The starting design was an 83-residue helical minibinder that lay with its third and fourth helices against the strands and loops of its target, a molybdopterin converting factor from Cytophagales. Every structure and binding outcome here came from prediction, and nothing was measured.

Target sequence: MLKVKAFGKIAEILQQEEFLMERVESTEAMKAYLGTHYPGLKNMKYQIALDKKIMSGDASLTGITEVALLPPFSGG

Starting binder sequence: MKEDRKIVKKLAKEVLKDPEIKELMKDLPKKEVIEIVEDNSPFFEEQLENLKEENPKLSKKEVEKKMKKIIKNILKLLFKMAQ

Here is the predicted structure of the unmutated complex.
């Protein structure tokens, strides 16, 4: 199982700050899984962080046990 | 590119002096604080470029002010994750 922590608006949409999901192979696969199981996230531009590092592209989840979902950031 | 890195490095140092940020990082090892900032510097540079592209009429000072807020918001979340 993969532990997911949701922050900010994402936690509000999911009505939970932390949950477990089945493992998937990559951050791209994770976004597909989340869009299917949580329709409120399907078209949202959230960021995925692995071990306190925000990922800019598709990344392997091999060896990862916890993933953070961060809302879009703005300067205002 | 090199200028963006310098700007991001400067702004991150300023954010680390913010009292709210200091409170979040007070119990974190100094090495971990540095690693979190350094590991995410490429993402900060990407956000700076996006900010400039989306706001081409803003002055350098205005861009840096907005970028500092973005860095602060990101570091708040990353340091909370490190707890």
């Amino acid at each position: 199982m993969l532990k997911v922590k949701a922050f900010g608006k994402i936690a509000e949409i999911l009505q939970q700050e932390e949950f477990l999901m089945e493992r998937v192979e990559s951050t791209e696969a994770m976004k597909a899984y989340l869009g299917t199981h949580y329709p409120g996230l399907k078209n949202m531009k959230y960021q995925i962080a692995l071990d306190k590092k925000i990922m800019s592209g598709d990344a392997s989840l091999t060896g990862i046990t916890e993933v953070a979902l961060l809302p879009p950031f703005s300067g205002g | 590119m090199k200028e963006d890195r310098k700007i991001v490095k400067k702004l991150a140092k300023e954010v680390l002096k913010d009292p709210e940020i200091k409170e979040l990082m007070k119990d974190l090892p100094k090495k971990e604080v540095i690693e979190i900032v350094e590991d995410n510097s490429p993402f900060f540079e990407e956000q700076l470029e996006n900010l400039k592209e989306e706001n081409p009429k803003l002055s350098k000072k205005e861009v840096e002010k907005k970028m500092k807020k973005i860095i602060k918001n990101i570091l708040k979340l990353l340091f909370k994750m490190a707890q």

Helix 3 ran along a target loop. Its Glu32 formed a salt bridge with target Lys52, Ile36 leaned on the same lysine, and Asp39 lay against target Lys53. Binder Asn40 hydrogen-bonded to the backbone of target Lys52 and Ile54, Phe43 covered target Gln47 and Ile54, and Glu46 hydrogen-bonded to target Ser56.

Helix 4 held the target's tail, with Lys66 and Lys69 beside target Gly75, and Ile70, Asn73 and Ile74 gathered around target Phe73. Binder Leu77 sat on a hydrophobic patch made of target Phe7, Leu70, Pro71 and Phe73. Binder Leu78 and Met81 both met target Lys52, and the methionine also reached target Phe7 and Ala68. Each candidate was made from, and compared with, the best design at the time, called the parent.

The first candidate changed Val63 to Ile and ranked about the same as the parent. Neither side chain at this helix 4 position kept in contact with the target, so the extra carbon had little to offer the interface. The change was not kept.

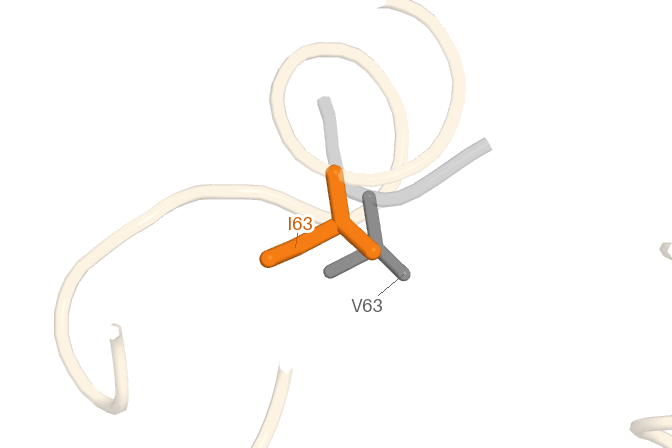
Val63 to Ile, with the old side chain gray and the new one orange; target residues, blue in the close-ups, are too distant to appear here. In every panel, a dashed line is a polar contact in that particular model; the description keeps to bonds found in a majority of the models.

Changing Glu46 to Leu together with Leu77 to Lys had a negative predicted effect. The model could no longer place the binder with confidence. Leucine could not supply the hydrogen bond to target Ser56, and lysine would have brought a charge onto the patch around target Phe7 and Leu70. Either could have accounted for the loss.

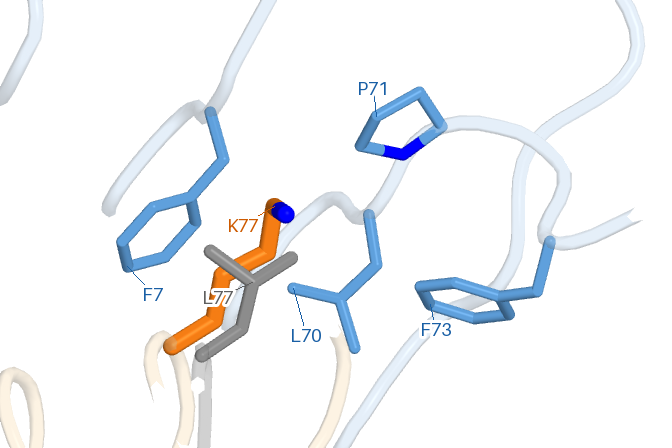
Leu77 to Lys, shown with target Phe7, Leu70, Pro71 and Phe73.

With Ile36 to Glu and Asn40 to Asp, both in helix 3, the design ranked far worse, and no reliable pose emerged. Acids might seem suited to a loop carrying target Lys52 and Lys53, but Ile36 had offered a nonpolar surface and Asn40 had bonded to backbone. Aspartate lacks the amide NH2 that can donate to a backbone carbonyl. That was a plausible cost, though the two changes could not be separated.

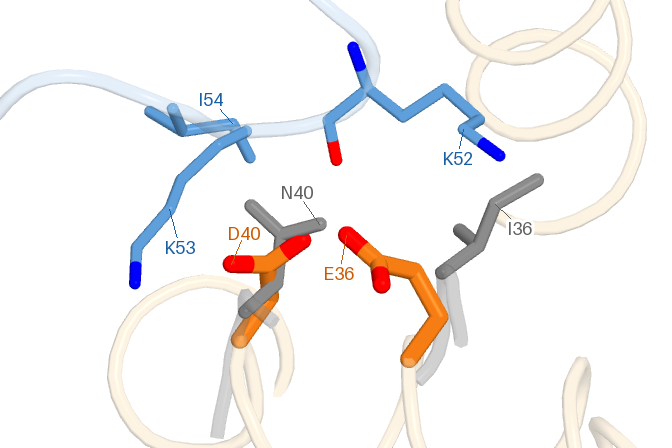
Ile36 to Glu and Asn40 to Asp, beside target Lys52, Lys53 and Ile54.

Leu78 to Asp, on its own, was predicted to destabilize the complex greatly. The leucine had rested against target Lys52 from helix 4, and without it the binder's placement became uncertain. A lysine has a long hydrocarbon stem beneath its charge, and this site probably needed a greasy partner, where a short carboxylate would have been costly to bury.

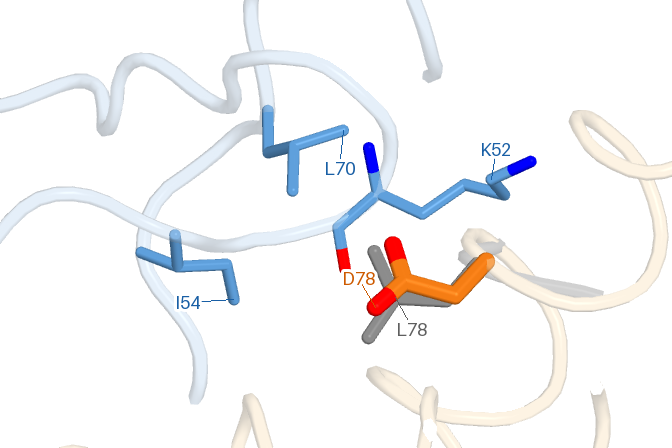
Leu78 to Asp, laid onto the parent's pose, with target Lys52, Ile54 and Leu70.

Next came Lys69 to Asn, whose predicted effect was neutral. The lysine had reached from helix 4 to target Gly75, and the shorter asparagine made no lasting contact. That touch on the tail apparently counted for little, and the parent stayed as it was.

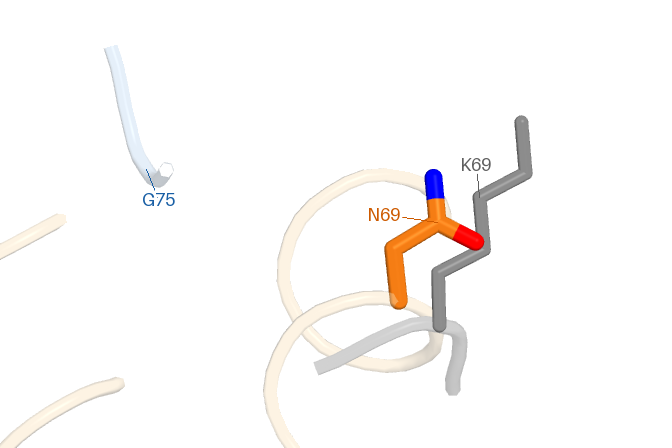
Lys69 to Asn, near target Gly75.

Changing Asn40 to Gln made the design far less likely to bind, by the model. The amide was retained, one methylene farther out, yet there was no longer a trustworthy pose. The likely reading was that asparagine's length suited its bonds to the backbone of target Lys52 and Ile54, since a backbone partner has little freedom to move aside.

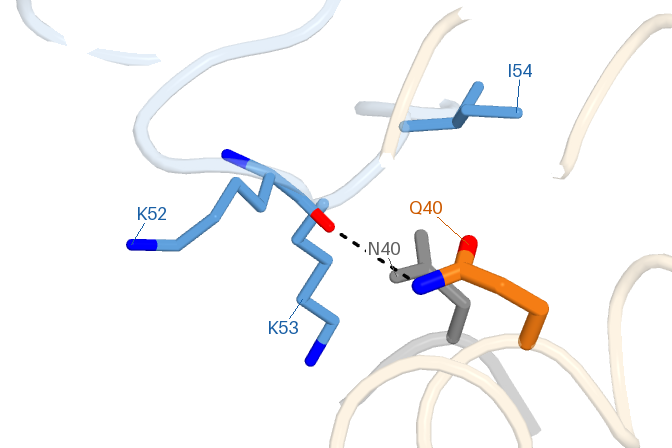
Asn40 to Gln, with target Lys52, Lys53 and Ile54.

Ile74 to Ala, in helix 4, ranked better. The alanine still touched target Phe73, and binder Phe43 now reached that ring as well, from helix 3. Trimming the branched side chain seemed to make room for the two aromatic residues to meet, and alanine's preference for helices may also have helped. This candidate became the parent.

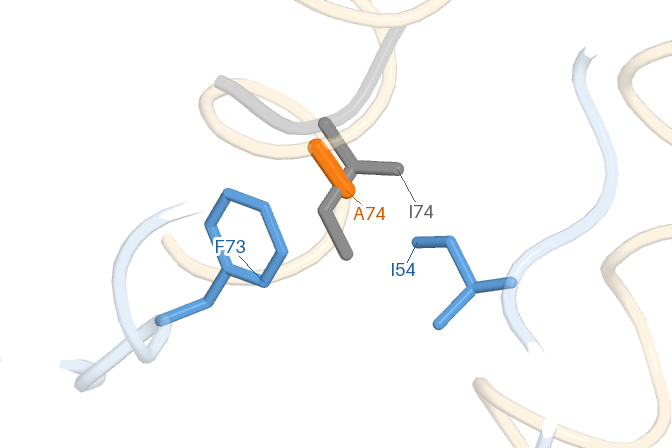
Ile74 to Ala, with target Ile54 and Phe73.

At the same position, Ala74 to Gly had a negative predicted effect. Glycine only grazed target Phe73, while binder Ile70 lost target Ser74 and binder Asn73 lost target Phe73. The methyl group probably supplied useful packing, and glycine's flexibility may have loosened the helix around it. Ala74 stayed.

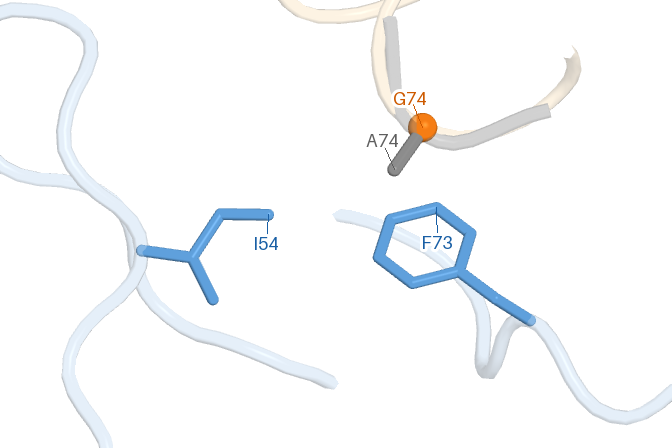
Ala74 to Gly, with target Ile54 and Phe73.

The candidate carrying Phe43 to Gln ranked far worse. The ring had spanned target Gln47, Ile54 and Phe73, whereas glutamine held only Ile54. Helix 4 suffered too, as Lys69 and Ile70 let go of target Gly75 and Asn73 came off target Phe73. This suggested that the phenylalanine tied the target's loop and tail into one binding surface, which a flexible polar side chain could not do.

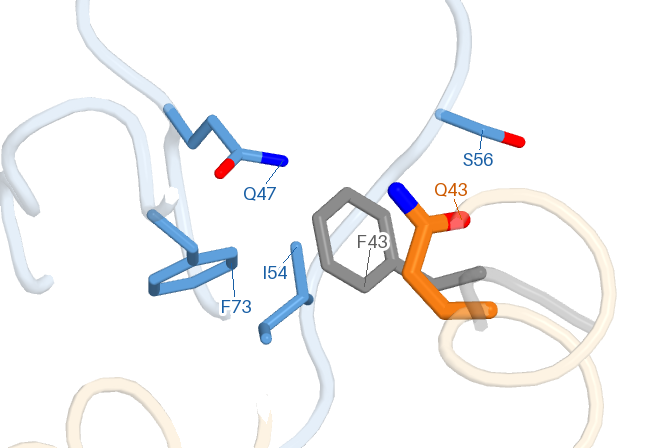
Phe43 to Gln, among target Gln47, Ile54, Ser56 and Phe73.

Asn73 to Asp was predicted to stabilize the complex. Both side chains lay against target Phe73 and no new contact appeared, so the contacts did not explain the gain. A longer-range electrostatic benefit was possible, given the many lysines in helix 4 and those on the target. Asp73 joined Ala74 in the parent.

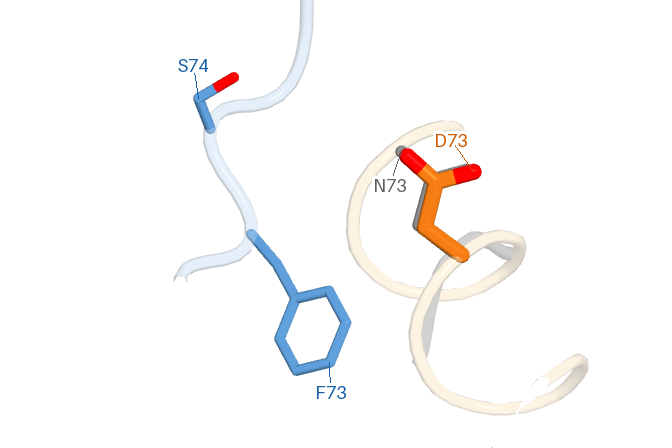
Asn73 to Asp, beside target Phe73 and Ser74.

Two changes in helix 3, Ile36 to Leu and Leu51 to Ile, left the design less likely to bind, by the model. Leu36 scarcely reached target Lys52, and position 51 lost its faint contact with target Ser74. Target Lys52 also lost its salt bridge to binder Glu32 and its contact with binder Met81. New packing of binder Glu46, Met81 and Ala82 against target Ser56, Leu70 and Lys52, respectively, did not compensate. The disturbance around the lysine looked the likelier cause, although neither change was tested alone.

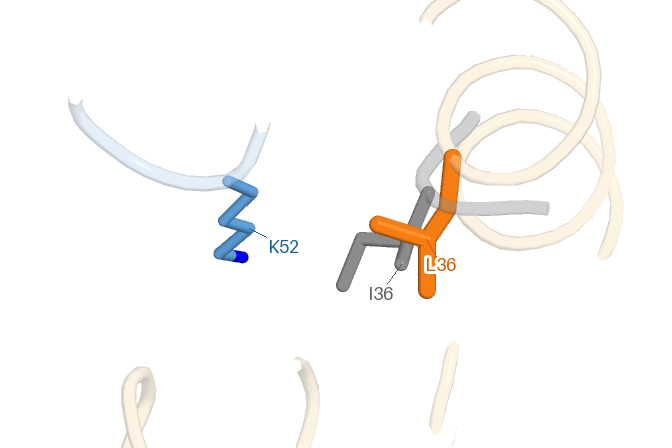
Ile36 to Leu, next to target Lys52.

Reversing a charge with Asp73 to Lys gave a design that ranked worse. The lysine still lay on target Phe73, but binder Lys69 and Ile70 both lost target Gly75. Position 73 thus favored acid over both amide and base. That fitted an electrostatic reading, in which one more positive charge on a lysine-rich helix unsettled its hold on the tail.

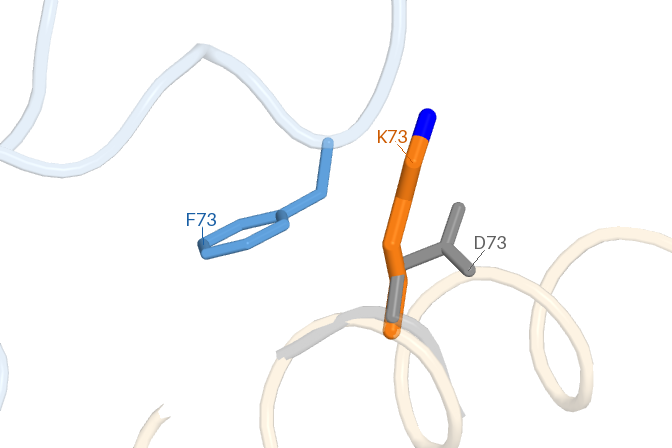
Asp73 to Lys, against target Phe73.

For Lys2 to Phe combined with Met81 to Leu, the predicted effect was positive. Position 2, in helix 1, had no persistent contact with the target before or after. Leu81 kept the methionine's contacts with target Phe7 and Ala68 and exchanged target Lys52 for Lys5, so that it sat wholly on strand residues. A less flexible hydrophobic side chain may have suited that surface, but a contribution from Phe2 could not be excluded. Both changes were carried forward.

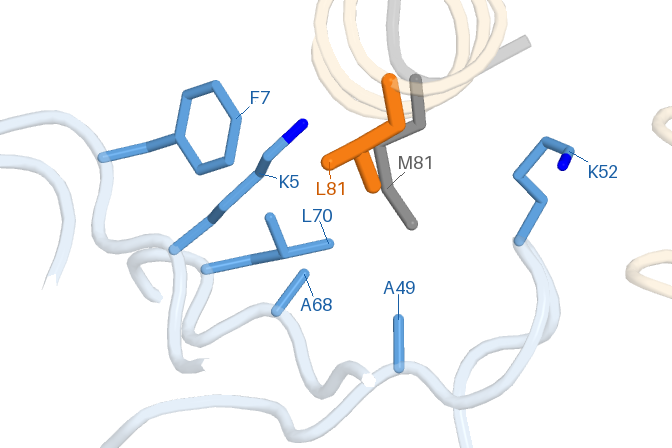
Met81 to Leu, with target Lys5, Phe7, Ala49, Lys52, Ala68 and Leu70.

Met25 to Ile in helix 2, paired with Glu62 to Lys in helix 4, left the ranking essentially unchanged. Neither position engaged the target in either form. Binder Leu81 slipped off target Lys5 at no evident cost, which suggested that this contact was a minor one. The parent was retained.

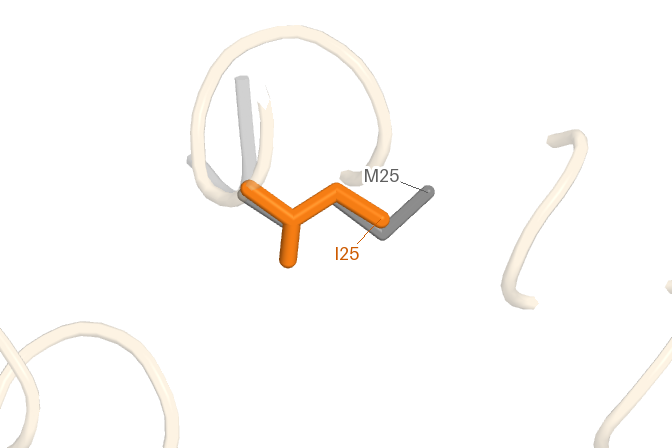
Met25 to Ile, with no target residue near enough to show.

Ala74 to Leu and Leu78 to Asp together were predicted to destabilize the complex severely. In the parent, Ala74 had touched target Phe73 and Leu78 had covered target Lys52 and Ile54, while the candidate found no convincing placement. Asp78 had already done comparable damage alone, so the result said little about leucine at position 74.

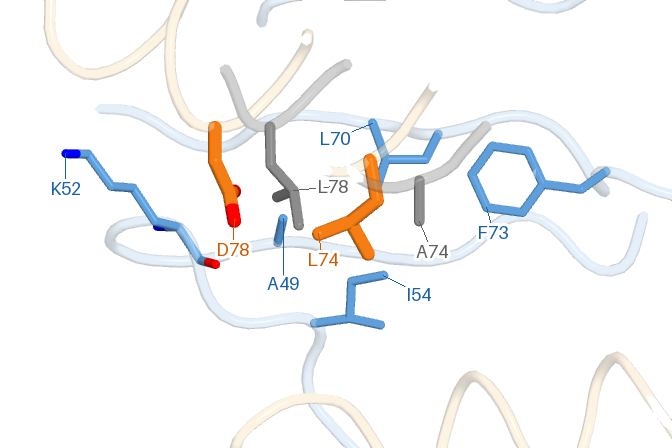
Ala74 to Leu and Leu78 to Asp, with target Ala49, Lys52, Ile54, Leu70 and Phe73.

When Asn40 to Gln was combined with Lys69 to Glu, the design ranked far worse. This time the glutamine did bond to the backbone of target Lys52 and Ile54. Glu69 kept target Gly75 but lost the terminal Gly76, and binder Leu81 lost target Lys5. These small differences hardly explained so large a drop. Given its earlier showing, glutamine may have made those bonds only with poorer geometry, and an acid near the target's terminal carboxylate could have added repulsion.

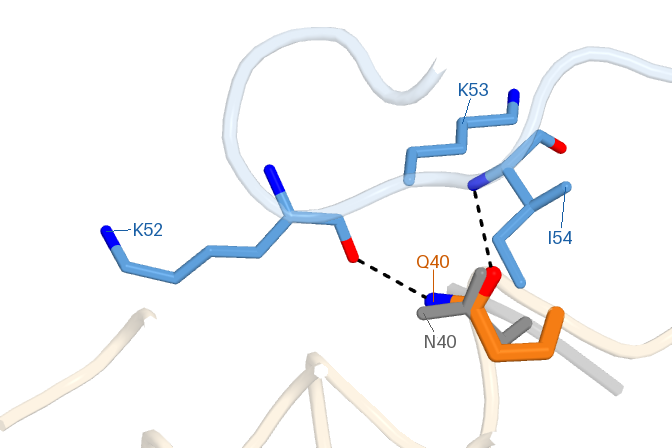
Asn40 to Gln, alongside target Lys52, Lys53 and Ile54.

Ile36 to Leu with Phe43 to Tyr had a strongly negative predicted effect. The tyrosine kept all of the ring's partners and even added a hydrogen bond to target Gln47. Elsewhere on helix 3, however, Leu36 only brushed target Lys52, Glu32 lost its salt bridge, Asp39 left target Lys53, and Glu46 touched target Ser56 without bonding to it. Both candidates containing Leu36 had now lost the salt bridge, which cast suspicion on that change, though the hydroxyl may also have displaced the helix.

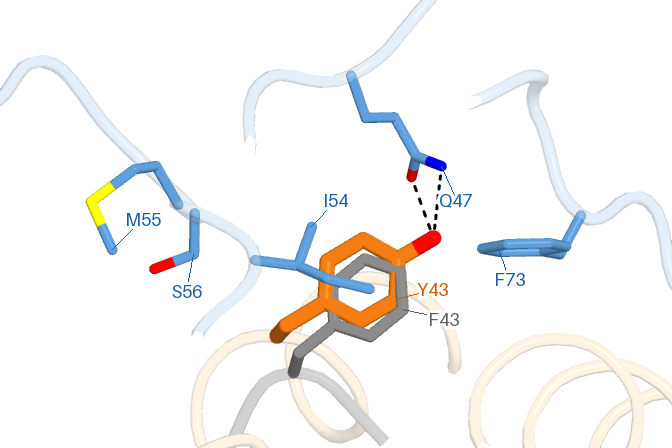
Phe43 to Tyr, with target Gln47, Ile54, Met55, Ser56 and Phe73.

Pairing Phe43 to Tyr with Ala74 to Leu made binding far less likely, by the model. Tyr43 stayed on target Gln47 and Ile54 but lost Phe73, while Leu74 touched both target Ile54 and Phe73. Binder Leu81 also lost target Lys5. The leucine seemed to refill the space that alanine had opened, keeping the rings apart as Ile74 may have done, but its share of the loss could not be separated from the tyrosine's.

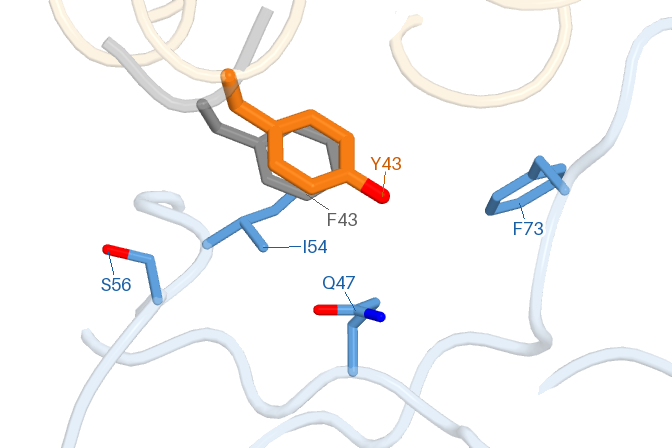
Phe43 to Tyr, among target Gln47, Ile54, Ser56 and Phe73.

Met67 to Leu ranked level with the parent. Although it lay in helix 4, this position made no sustained contact with the target as either residue, which probably explained the indifference. The change was not adopted.

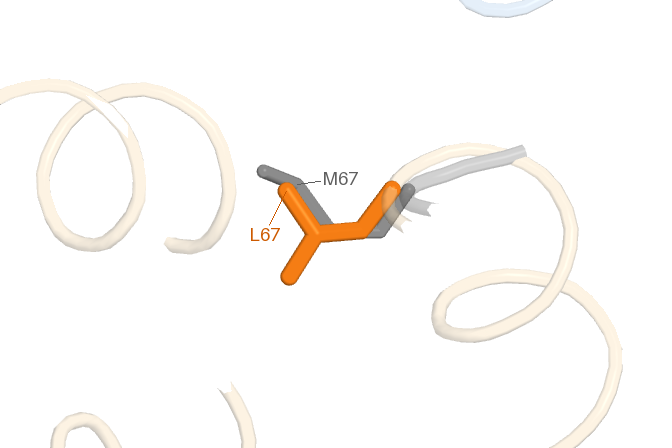
Met67 to Leu, with no target residue close enough to appear.

The best design overall therefore carried Lys2 to Phe, Asn73 to Asp, Ile74 to Ala and Met81 to Leu. It ranked far better than the starting design, and its interface was predicted with confidence.

Final binder sequence: MFEDRKIVKKLAKEVLKDPEIKELMKDLPKKEVIEIVEDNSPFFEEQLENLKEENPKLSKKEVEKKMKKIIKDALKLLFKLAQ

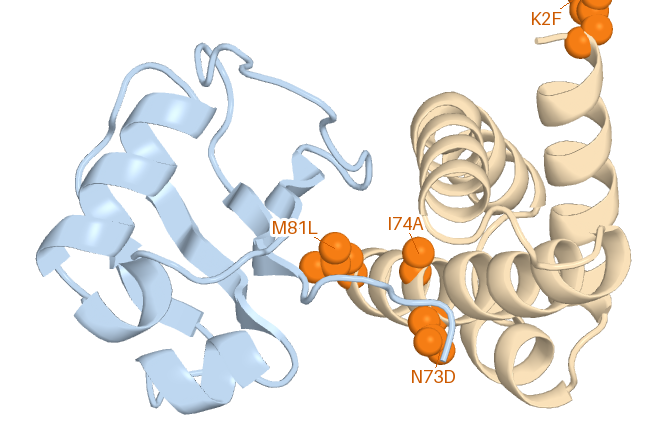
The final complex, with the target pale blue, the binder pale orange and the side chains that differ from the start as orange spheres.

Along the target loop from Lys52 to Ser56, the predictions favored a closely fitted helix 3. They preferred asparagine at binder position 40 to bond with the backbone, and phenylalanine at 43 to link target Ile54 with Phe73. Glutamine alone at either position was very costly. The best design also kept Ile36 and the Glu32 salt bridge on target Lys52. Every candidate that replaced Ile36 or introduced Tyr43 ranked lower, although each carried a second change.

On helix 4, the predictions favored alanine at 74, apparently small enough to let Phe43 reach target Phe73 while still offering more than glycine, and aspartate at 73 over asparagine or lysine. They favored leucines at 77, 78 and 81 across the target's hydrophobic patch and beside its Lys52, with the clearest evidence at 78 and only paired changes behind the other two. Changes confined to positions off the interface made little difference. The things to avoid, by the model, were charge in place of those leucines, bulk at 74, a longer amide at 40, and trading a nonpolar contact for an acid merely because a target lysine lay nearby.